# Designing a minibinder against N-acetylmuramoyl-L-alanine amidase

The target was N-acetylmuramoyl-L-alanine amidase, or possibly one domain of it, an enzyme of the kind that cleaves bacterial cell wall peptidoglycan.

Target sequence: MPPLNLVLAPLPYEARLQARDPATIDLIVIHCTELPDLATAREYGERVLYPQSGTGNSGHYYIDRDGSVSRYVAPERIAHHTRGYNERSIGIELVNTGRYPNWLDSRHQAMDEAYTPAQIEALQALLAALRAQLPSLRLIAGHEDLDTTQVEASDDPTRQVRRKLDPGPRFPWPQVLDACGLQRLP

Starting binder, 65 residues: MRRSLSRLLRFFPRDPADRAALLFFYAATEGDLLAALEELRRFYEERGNDRKAQKALEAMRSLED

The two are predicted to dock like this:
């Protein structure tokens, strides 16, 4: 397994995120950014959406198409990435267009972009590192497995689409699960 | 049916990148269109685009009535 090259790039509000005991972390949540590139994902991740806390939405780790890995939020902080699961989990975001720019258009839900081999190799290295660092880690899920919420489609108010579909059908679960040592939820 | 994402998108924003930004904020605010428009207004303001920020504000006002 090639060594993990990790870039520390903390979000401006990282210190305002709620702290947690790392021993409570038992879950990895896999996301895709559903955005065109890492720079765009950074811009949205930096944005303060919750004025009272001074924080926004992001994962902990971001994996670009070339396999480079950045950490935006340390595991000791609770990142806001998956409703109902933030306190117990690490969010890993793979850069991938997903449904961008038509996230909620009922005619554009296919999520056709493949994940690069470099991204999957980097993900496997990151999971191994996180398992070594976080001894309570046991479980892995896709964001889409944990959030089944539907919302009005952007093109037709009489239709519903999934609010979250990441990492989507192109994510290679068999390859990732084979060696990761984590059990997939559900 | 006074407040509808699909009805708004027929008129504003017209630039595809701006529509993408609105849709991102709409998902981030869990389908709260007024909150999403406020985030879009701030997005334009931070980039110095006062004209588009004013249009976002006008869209918010039209949805409140």
């Amino acid at each position: 397994m090639p060594p993990l090259n990790l870039v520390l790039a903390p979000l401006p509000y990282e210190a305002r995120l709620q702290a947690r005991d790392p021993a409570t972390i038992d879950l990895i949540v896999i996301h895709c950014t559903e955005l065109p590139d890492l720079a765009t994902a950074r811009e949205y991740g930096e944005r303060v959406l919750y004025p009272q806390s001074g924080t926004g939405n992001s994962g902990h780790y971001y994996i670009d198409r070339d396999g480079s890995v950045s950490r935006y939020v340390a595991p000791e902080r609770i990142a806001h990435h998956t409703r109902g699961y933030n306190e117990r989990s690490i969010g890993i975001e793979l850069v991938n267009t997903g449904r961008y720019p038509n996230w909620l258009d009922s005619r554009h839900q296919a999520m056709d972009e493949a994940y690069t081999p470099a991204q999957i190799e980097a993900l496997q290295a990151l999971l191994a590192a996180l398992r070594a660092q976080l001894p309570s880690l046991r479980l892995i899920a896709g964001h889409e497995d944990l959030d089944t919420t539907q919302v009005e489609a952007s093109d037709d108010p009489t239709r519903q689409v999934r609010r979250k579909l990441d990492p989507g059908p192109r994510f290679p679960w068999p390859q990732v699960l084979d060696a990761c040592g984590l059990q997939r939820l559900p | 049916m006074r407040r509808s994402l699909s009805r708004l998108l027929r008129f504003f924003p017209r630039d595809p990148a701006d529509r993408a930004a609105l849709l991102f904020f709409y998902a981030a605010t869990e389908g709260d269109l007024l909150a999403a428009l406020e985030e879009l207004r701030r997005f334009y303001e931070e980039r110095g685009n006062d004209r588009k920020a004013q249009k976002a504000l006008e869209a918010m006002r039209s949805l409140e009535d």

The target site consisted mostly of loops, with Tyr44 in a helix and Val151 and Glu152 in a strand. All structures and binding effects described here were predicted by computation, and none was measured. Each round tested one substitution in the running best, beginning with a design that had no reliably predicted binding pose.

## 1. Ser4 to Ile

Changing the binder's Ser4 to Ile gave a variant that scored below the starting design. A small polar loop residue became branched and hydrophobic, but neither version had a dependable pose, so contacts could not explain the drop. Ser4 stayed.

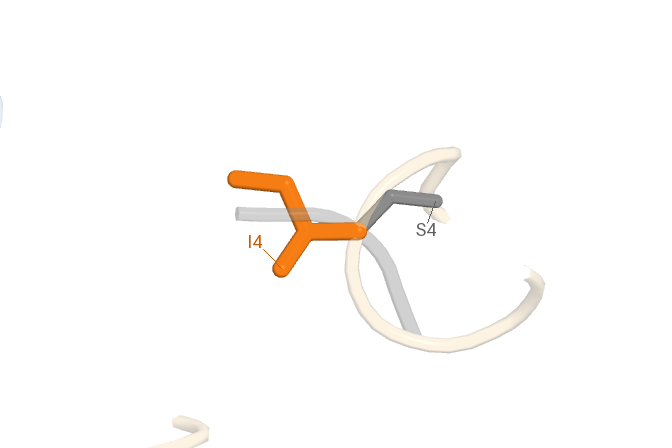
Ser4 to Ile, with the old binder laid onto the new pose and no target residue near enough to draw (old side chain gray, new orange, target residues blue wherever shown). In every panel, a dashed line is a polar contact in that particular model; a bond that most other predictions lack is treated as absent in the text.

## 2. Leu5 to His

Leu5 to His, in the binder's first helix, underperformed the starting design in silico. The placement on the target remained uncertain with either residue, leaving the cause unclear. Leucine was kept.

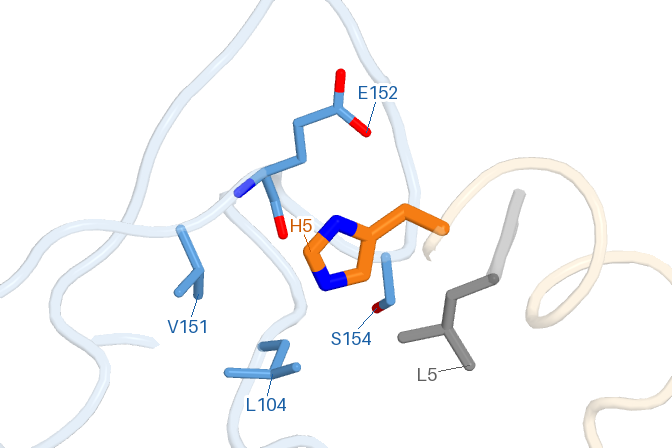
Leu5 to His, with target Leu104, Val151, Glu152 and Ser154.

## 3. Phe24 to Tyr

With Phe24 changed to Tyr in the second helix, the binder outperformed the starting design in silico. A credible pose appeared, in which Tyr24 lay against the target's Leu35, Tyr44 and Trp103. An aromatic ring suits such hydrophobic neighbors, but phenylalanine has one too. The added hydroxyl presumably mattered, although no hydrogen bond was seen to account for it. This variant became the running best.

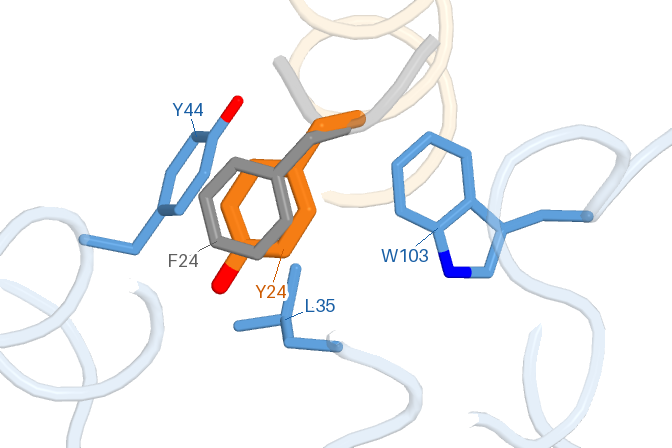
Phe24 to Tyr, with target Leu35, Tyr44 and Trp103.

## 4. Tyr24 to Leu

Substituting Leu for Tyr24 sent the design far below the running best. Where tyrosine had met the target's Leu35, Tyr44 and Trp103, leucine left the binder without a trustworthy pose. Hydrophobicity alone was apparently insufficient, and the shorter side chain may have failed to span the patch. Tyr24 remained.

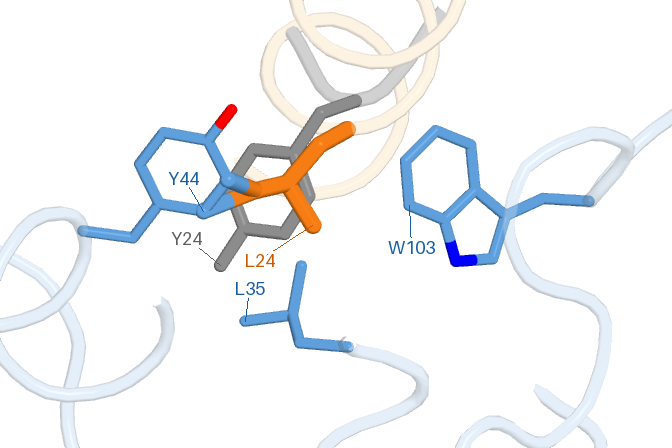
Tyr24 to Leu, with target Leu35, Tyr44 and Trp103.

## 5. Met1 to Gln

Met1 to Gln scored about level with the running best. Methionine, in the binder's opening loop, had rested on the target's Pro157, whereas glutamine made no lasting contact. Chain ends are often mobile, which may explain why this contact counted for little. The substitution was not adopted.

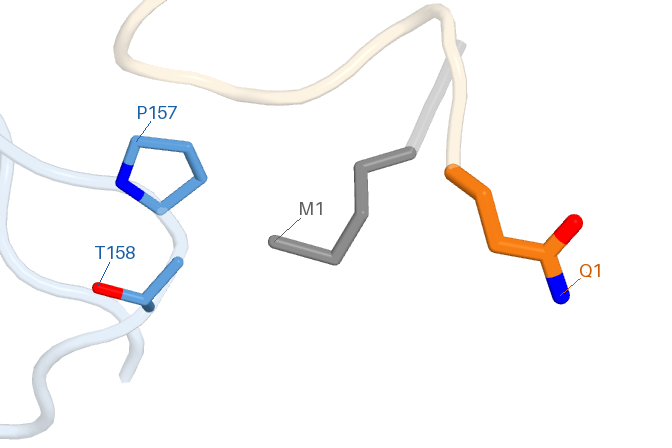
Met1 to Gln, with target Pro157 and Thr158.

## 6. Phe25 to His

Replacing Phe25 with His in the second helix left the design roughly even with the running best. Phenylalanine had leaned on the target's Arg47 and Leu49, and the smaller, more polar histidine found no consistent partner. That packing therefore seemed dispensable, though Phe25 was retained.

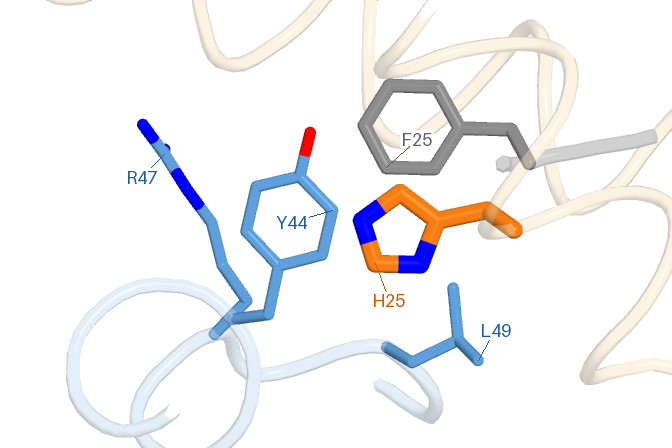
Phe25 to His, with target Tyr44, Arg47 and Leu49.

## 7. Leu23 to Gln

Leu23 to Gln, also in the second helix, scored above the running best. Leucine had touched only the target's Trp103. Glutamine kept that contact, reached Leu104 and Ser154, and hydrogen-bonded to Ser154. Meanwhile the binder's Ser6 gained a hydrogen bond to target Glu152 and contacts with Ser154 and Asp156.

Glutamine can pack with its carbon stem while offering a polar tip, which plausibly suited this border between hydrophobic and polar surface. Gln23 joined Tyr24 in the running best.

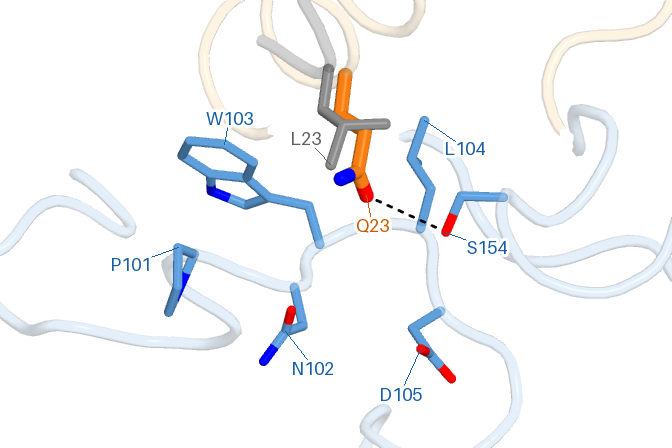
Leu23 to Gln, with target residues including Trp103, Leu104 and Ser154.

## 8. Ser4 to Thr

The Ser4 to Thr variant underperformed the running best in silico by a wide margin. Serine had been hydrogen-bonded to the target's Glu152, and with threonine the pose became unreliable despite the preserved hydroxyl. Threonine and isoleucine both branch at the beta carbon, so this loop position may tolerate branching poorly. Serine was kept.

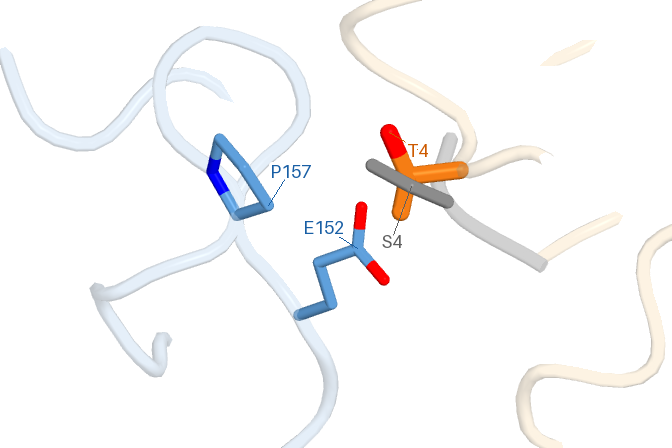
Ser4 to Thr, with target Glu152 and Pro157.

## 9. Tyr26 to Asp

Tyr26 to Asp, in the second helix, scored far below the running best. Tyrosine had covered the target's Leu104, Val151 and Glu152, but aspartate yielded no convincing pose. The substitution removed a broad ring and put a negative charge where hydrophobic residues and a glutamate had been the neighbors. Either effect could have been responsible, and Tyr26 stayed.

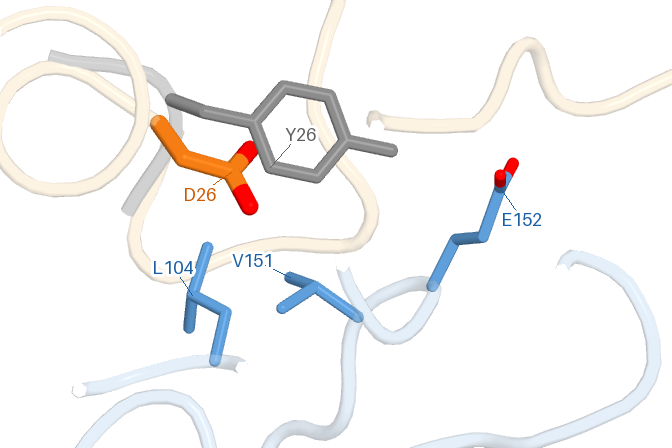
Tyr26 to Asp, with the variant laid onto the earlier design's pose beside target Leu104, Val151 and Glu152.

## 10. Phe43 to Gln

In the third helix, Phe43 to Gln performed about as well as the running best. Phenylalanine had only grazed the target's Arg47, and glutamine brushed Arg47 and Val48. The binder's Glu39 and Glu46 lost their salt bridges to that arginine, its Arg42 gained contact with target Pro51, and its Glu30 came near the like-charged target Asp147. This edge of the interface seemed able to rearrange at little net cost. Phe43 remained.

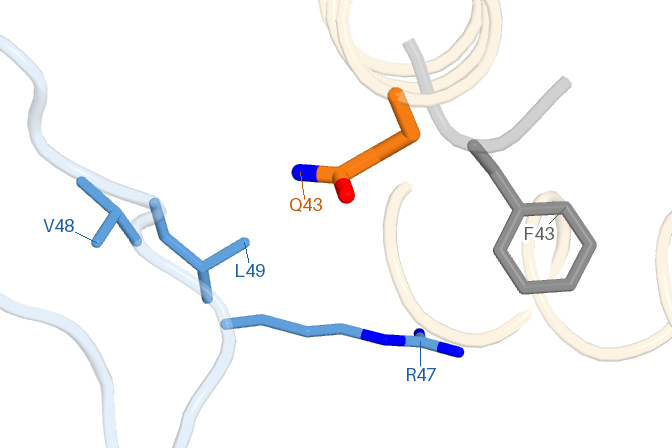
Phe43 to Gln, with target Arg47, Val48 and Leu49.

## 11. Ser6 to Tyr

Putting Tyr in place of Ser6 in the first helix produced a design that underperformed in silico. Serine had hydrogen-bonded to the target's Glu152 through both backbone and side chain while lying against Ser154, Asp155 and Asp156. Tyrosine touched Ser154, Asp155 and Pro157 but lost the hydrogen bonding.

The binder's Leu5 also lost its backbone bond to Glu152, and Tyr26 its contact there, although Ala20 gained contact with target Pro101. The bulky ring probably displaced the start of the helix from Glu152. The running best kept Ser6.

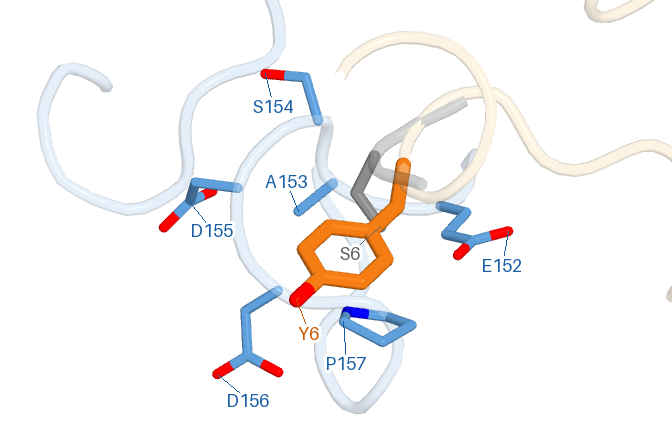
Ser6 to Tyr, with the target stretch from Glu152 to Pro157.

## 12. Ala27 to Met

Ala27 to Met, in the second helix, outperformed the running best in silico by a large margin. Alanine had offered only a backbone hydrogen bond to the target's Arg163. Methionine preserved it and added packing against Trp103, Leu104 and Arg163, so its long, flexible side chain likely filled space that alanine had left empty.

The gain came despite losses between binder and target: the Gln23 hydrogen bond to Ser154, the Tyr26 contact with Glu152 and the Glu30 salt bridge to Arg163. Met27 was carried forward with Gln23 and Tyr24.

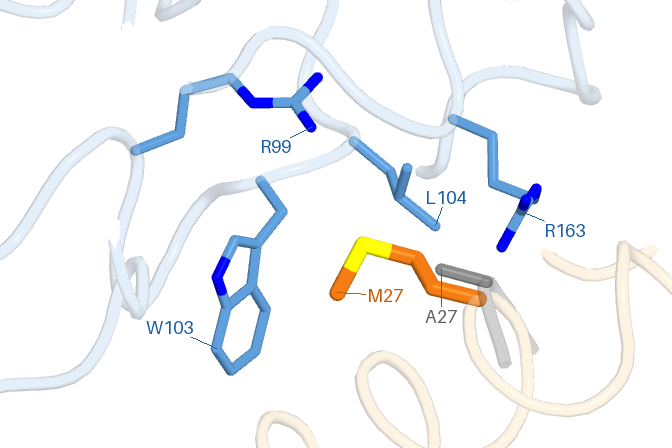
Ala27 to Met, with target Arg99, Trp103, Leu104 and Arg163.

## 13. Leu9 to Phe

Exchanging Leu9 for Phe in the first helix put the design below the running best. Both residues packed against the target's Ser154, and the binder's Gln23 even gained hydrogen bonds to the backbone of target Pro101 and Leu104. These contacts did not explain the decline, though the rigid ring may have fitted less comfortably. Leu9 stayed.

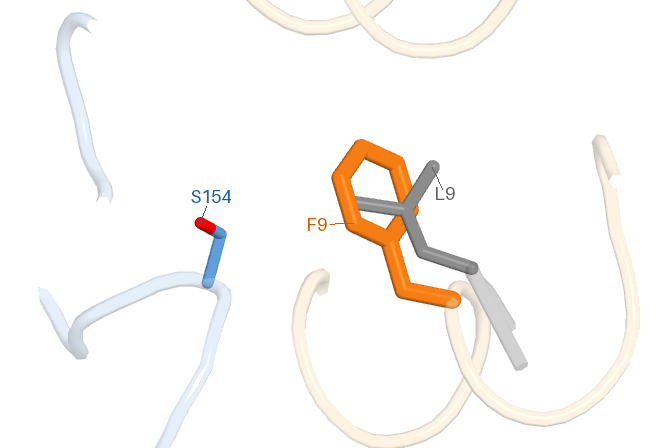
Leu9 to Phe, with target Ser154.

## 14. Phe43 to Trp

Phe43 to Trp scored on a par with the running best. In this background phenylalanine packed against the target's Arg47, and tryptophan did likewise, while the binder's Ser6 lost contact with target Asp156. The larger ring found no additional partner and was not adopted.

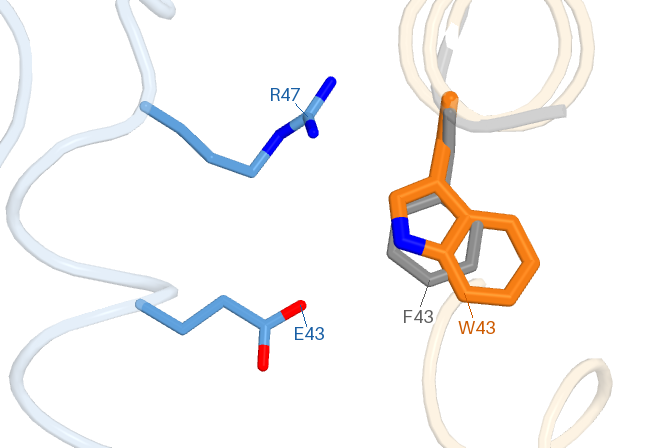
Phe43 to Trp, with the target's Glu43 and Arg47.

## 15. Ser6 to Ala

Trimming Ser6 to Ala made little difference in silico. Alanine lost the side-chain hydrogen bond to the target's Glu152 but kept the backbone one, and it packed against Ser154, Asp156 and Pro157. Together with the tyrosine result, this suggested that small size and backbone access mattered more than the hydroxyl. The running best was unchanged.

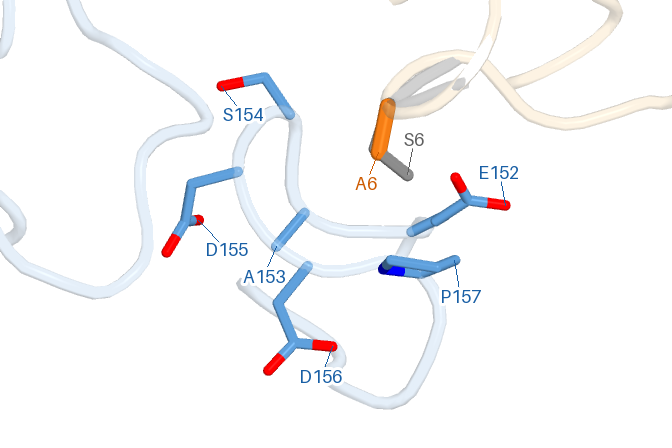
Ser6 to Ala, with the target stretch from Glu152 to Pro157.

## 16. Tyr24 to Met

A Tyr24 to Met variant underperformed the running best in silico. Methionine still reached the target's Tyr44 and Trp103 but missed Leu35, which tyrosine had also touched. Since phenylalanine and leucine had fallen short too, the patch seemed to prefer tyrosine's particular combination of ring, reach and polar tip. Tyr24 was retained.

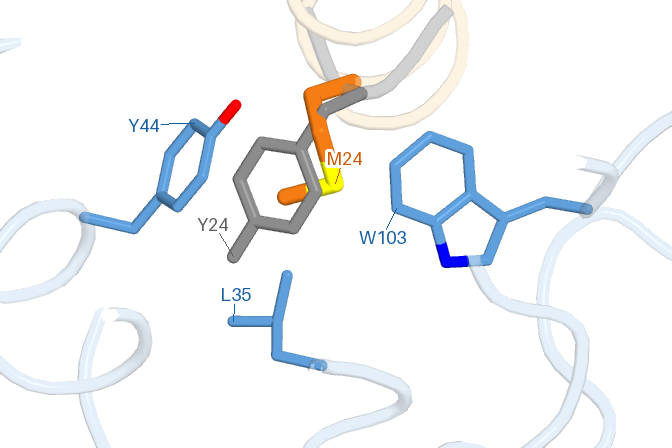
Tyr24 to Met, with target Leu35, Tyr44 and Trp103.

## 17. Leu9 to Arg

With Leu9 changed to Arg, the design scored far below the running best. Leucine had sat against the target's Ser154, whereas arginine held no stable contact. The binder's Leu5 and Ser6 both lost their backbone hydrogen bonds to target Glu152, and Ser6 left Ser154. A new bond from binder Gln23 to the backbone of target Pro101 did not compensate.

Considering phenylalanine as well, leucine's compact hydrophobic shape may have helped seat the first helix. It was kept.

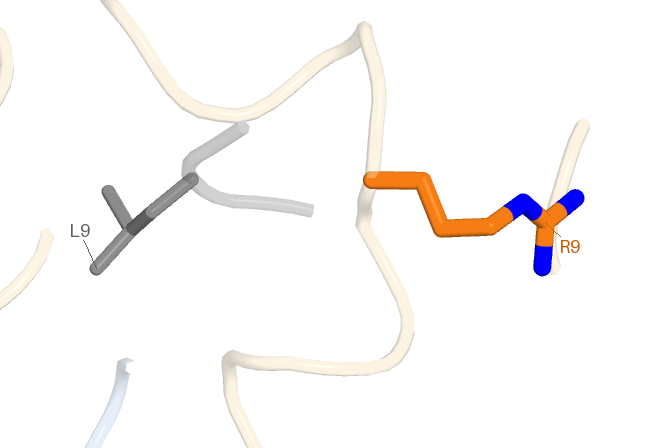
Leu9 to Arg, with the old binder laid onto the new pose and no target residue close enough to appear.

## 18. Phe43 to Glu

Phe43 to Glu scored below the running best. Glutamate replaced packing against the target's Arg47 with a salt bridge, but the binder's Glu39 lost its own bridge to that arginine. Binder Glu30 regained its bridge to target Arg163, while binder Ser6 and Tyr24 lost contact with target Asp156 and Leu35, respectively.

Because neutral glutamine and tryptophan were tolerated, the charge was the likely problem, perhaps crowding the binder's acidic Glu39 and Glu46. Phe43 stayed.

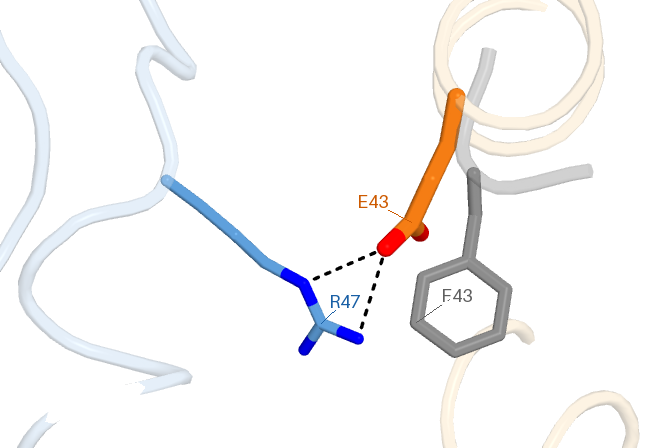
Phe43 to Glu, with target Arg47.

## What this target wants from a binder

The overall best design came from round 12 and combined Leu23 to Gln, Phe24 to Tyr and Ala27 to Met. It far outperformed the start in silico and had a confidently predicted interface.

Final sequence: MRRSLSRLLRFFPRDPADRAALQYFYMATEGDLLAALEELRRFYEERGNDRKAQKALEAMRSLED

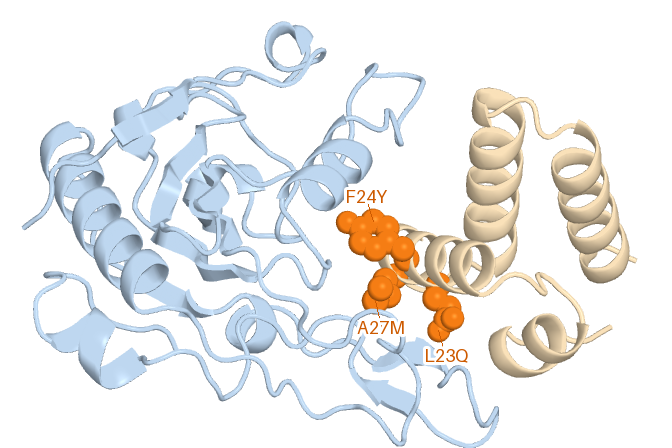
The final complex, with the target pale blue, the binder pale orange and side chains that differ from the start as orange spheres.

The predictions favor a second helix that covers the hydrophobic surface around the target's Trp103. On the binder, that means tyrosine at 24 to span target Leu35, Tyr44 and Trp103, and a long hydrophobic residue such as methionine at 27 to meet Trp103, Leu104 and Arg163. Tyrosine at 26 covers target Leu104 and Val151. Glutamine is preferred to leucine at 23, although it packed only against Trp103 in the final model.

They also favor close approach to the target's Glu152 and Ser154, with serine at binder position 4, leucine at 9 and a small residue at 6 that lets the backbone of 5 and 6 hydrogen-bond to Glu152. Binder positions 1, 25 and 43 appear more forgiving, and the salt bridges to target Arg47 seem secondary.

The substitutions to avoid, on these predictions, are beta-branched residues at binder position 4, histidine at 5, bulk at 6, phenylalanine or arginine at 9, replacements for tyrosine at 24, and negative charge at 26 or 43.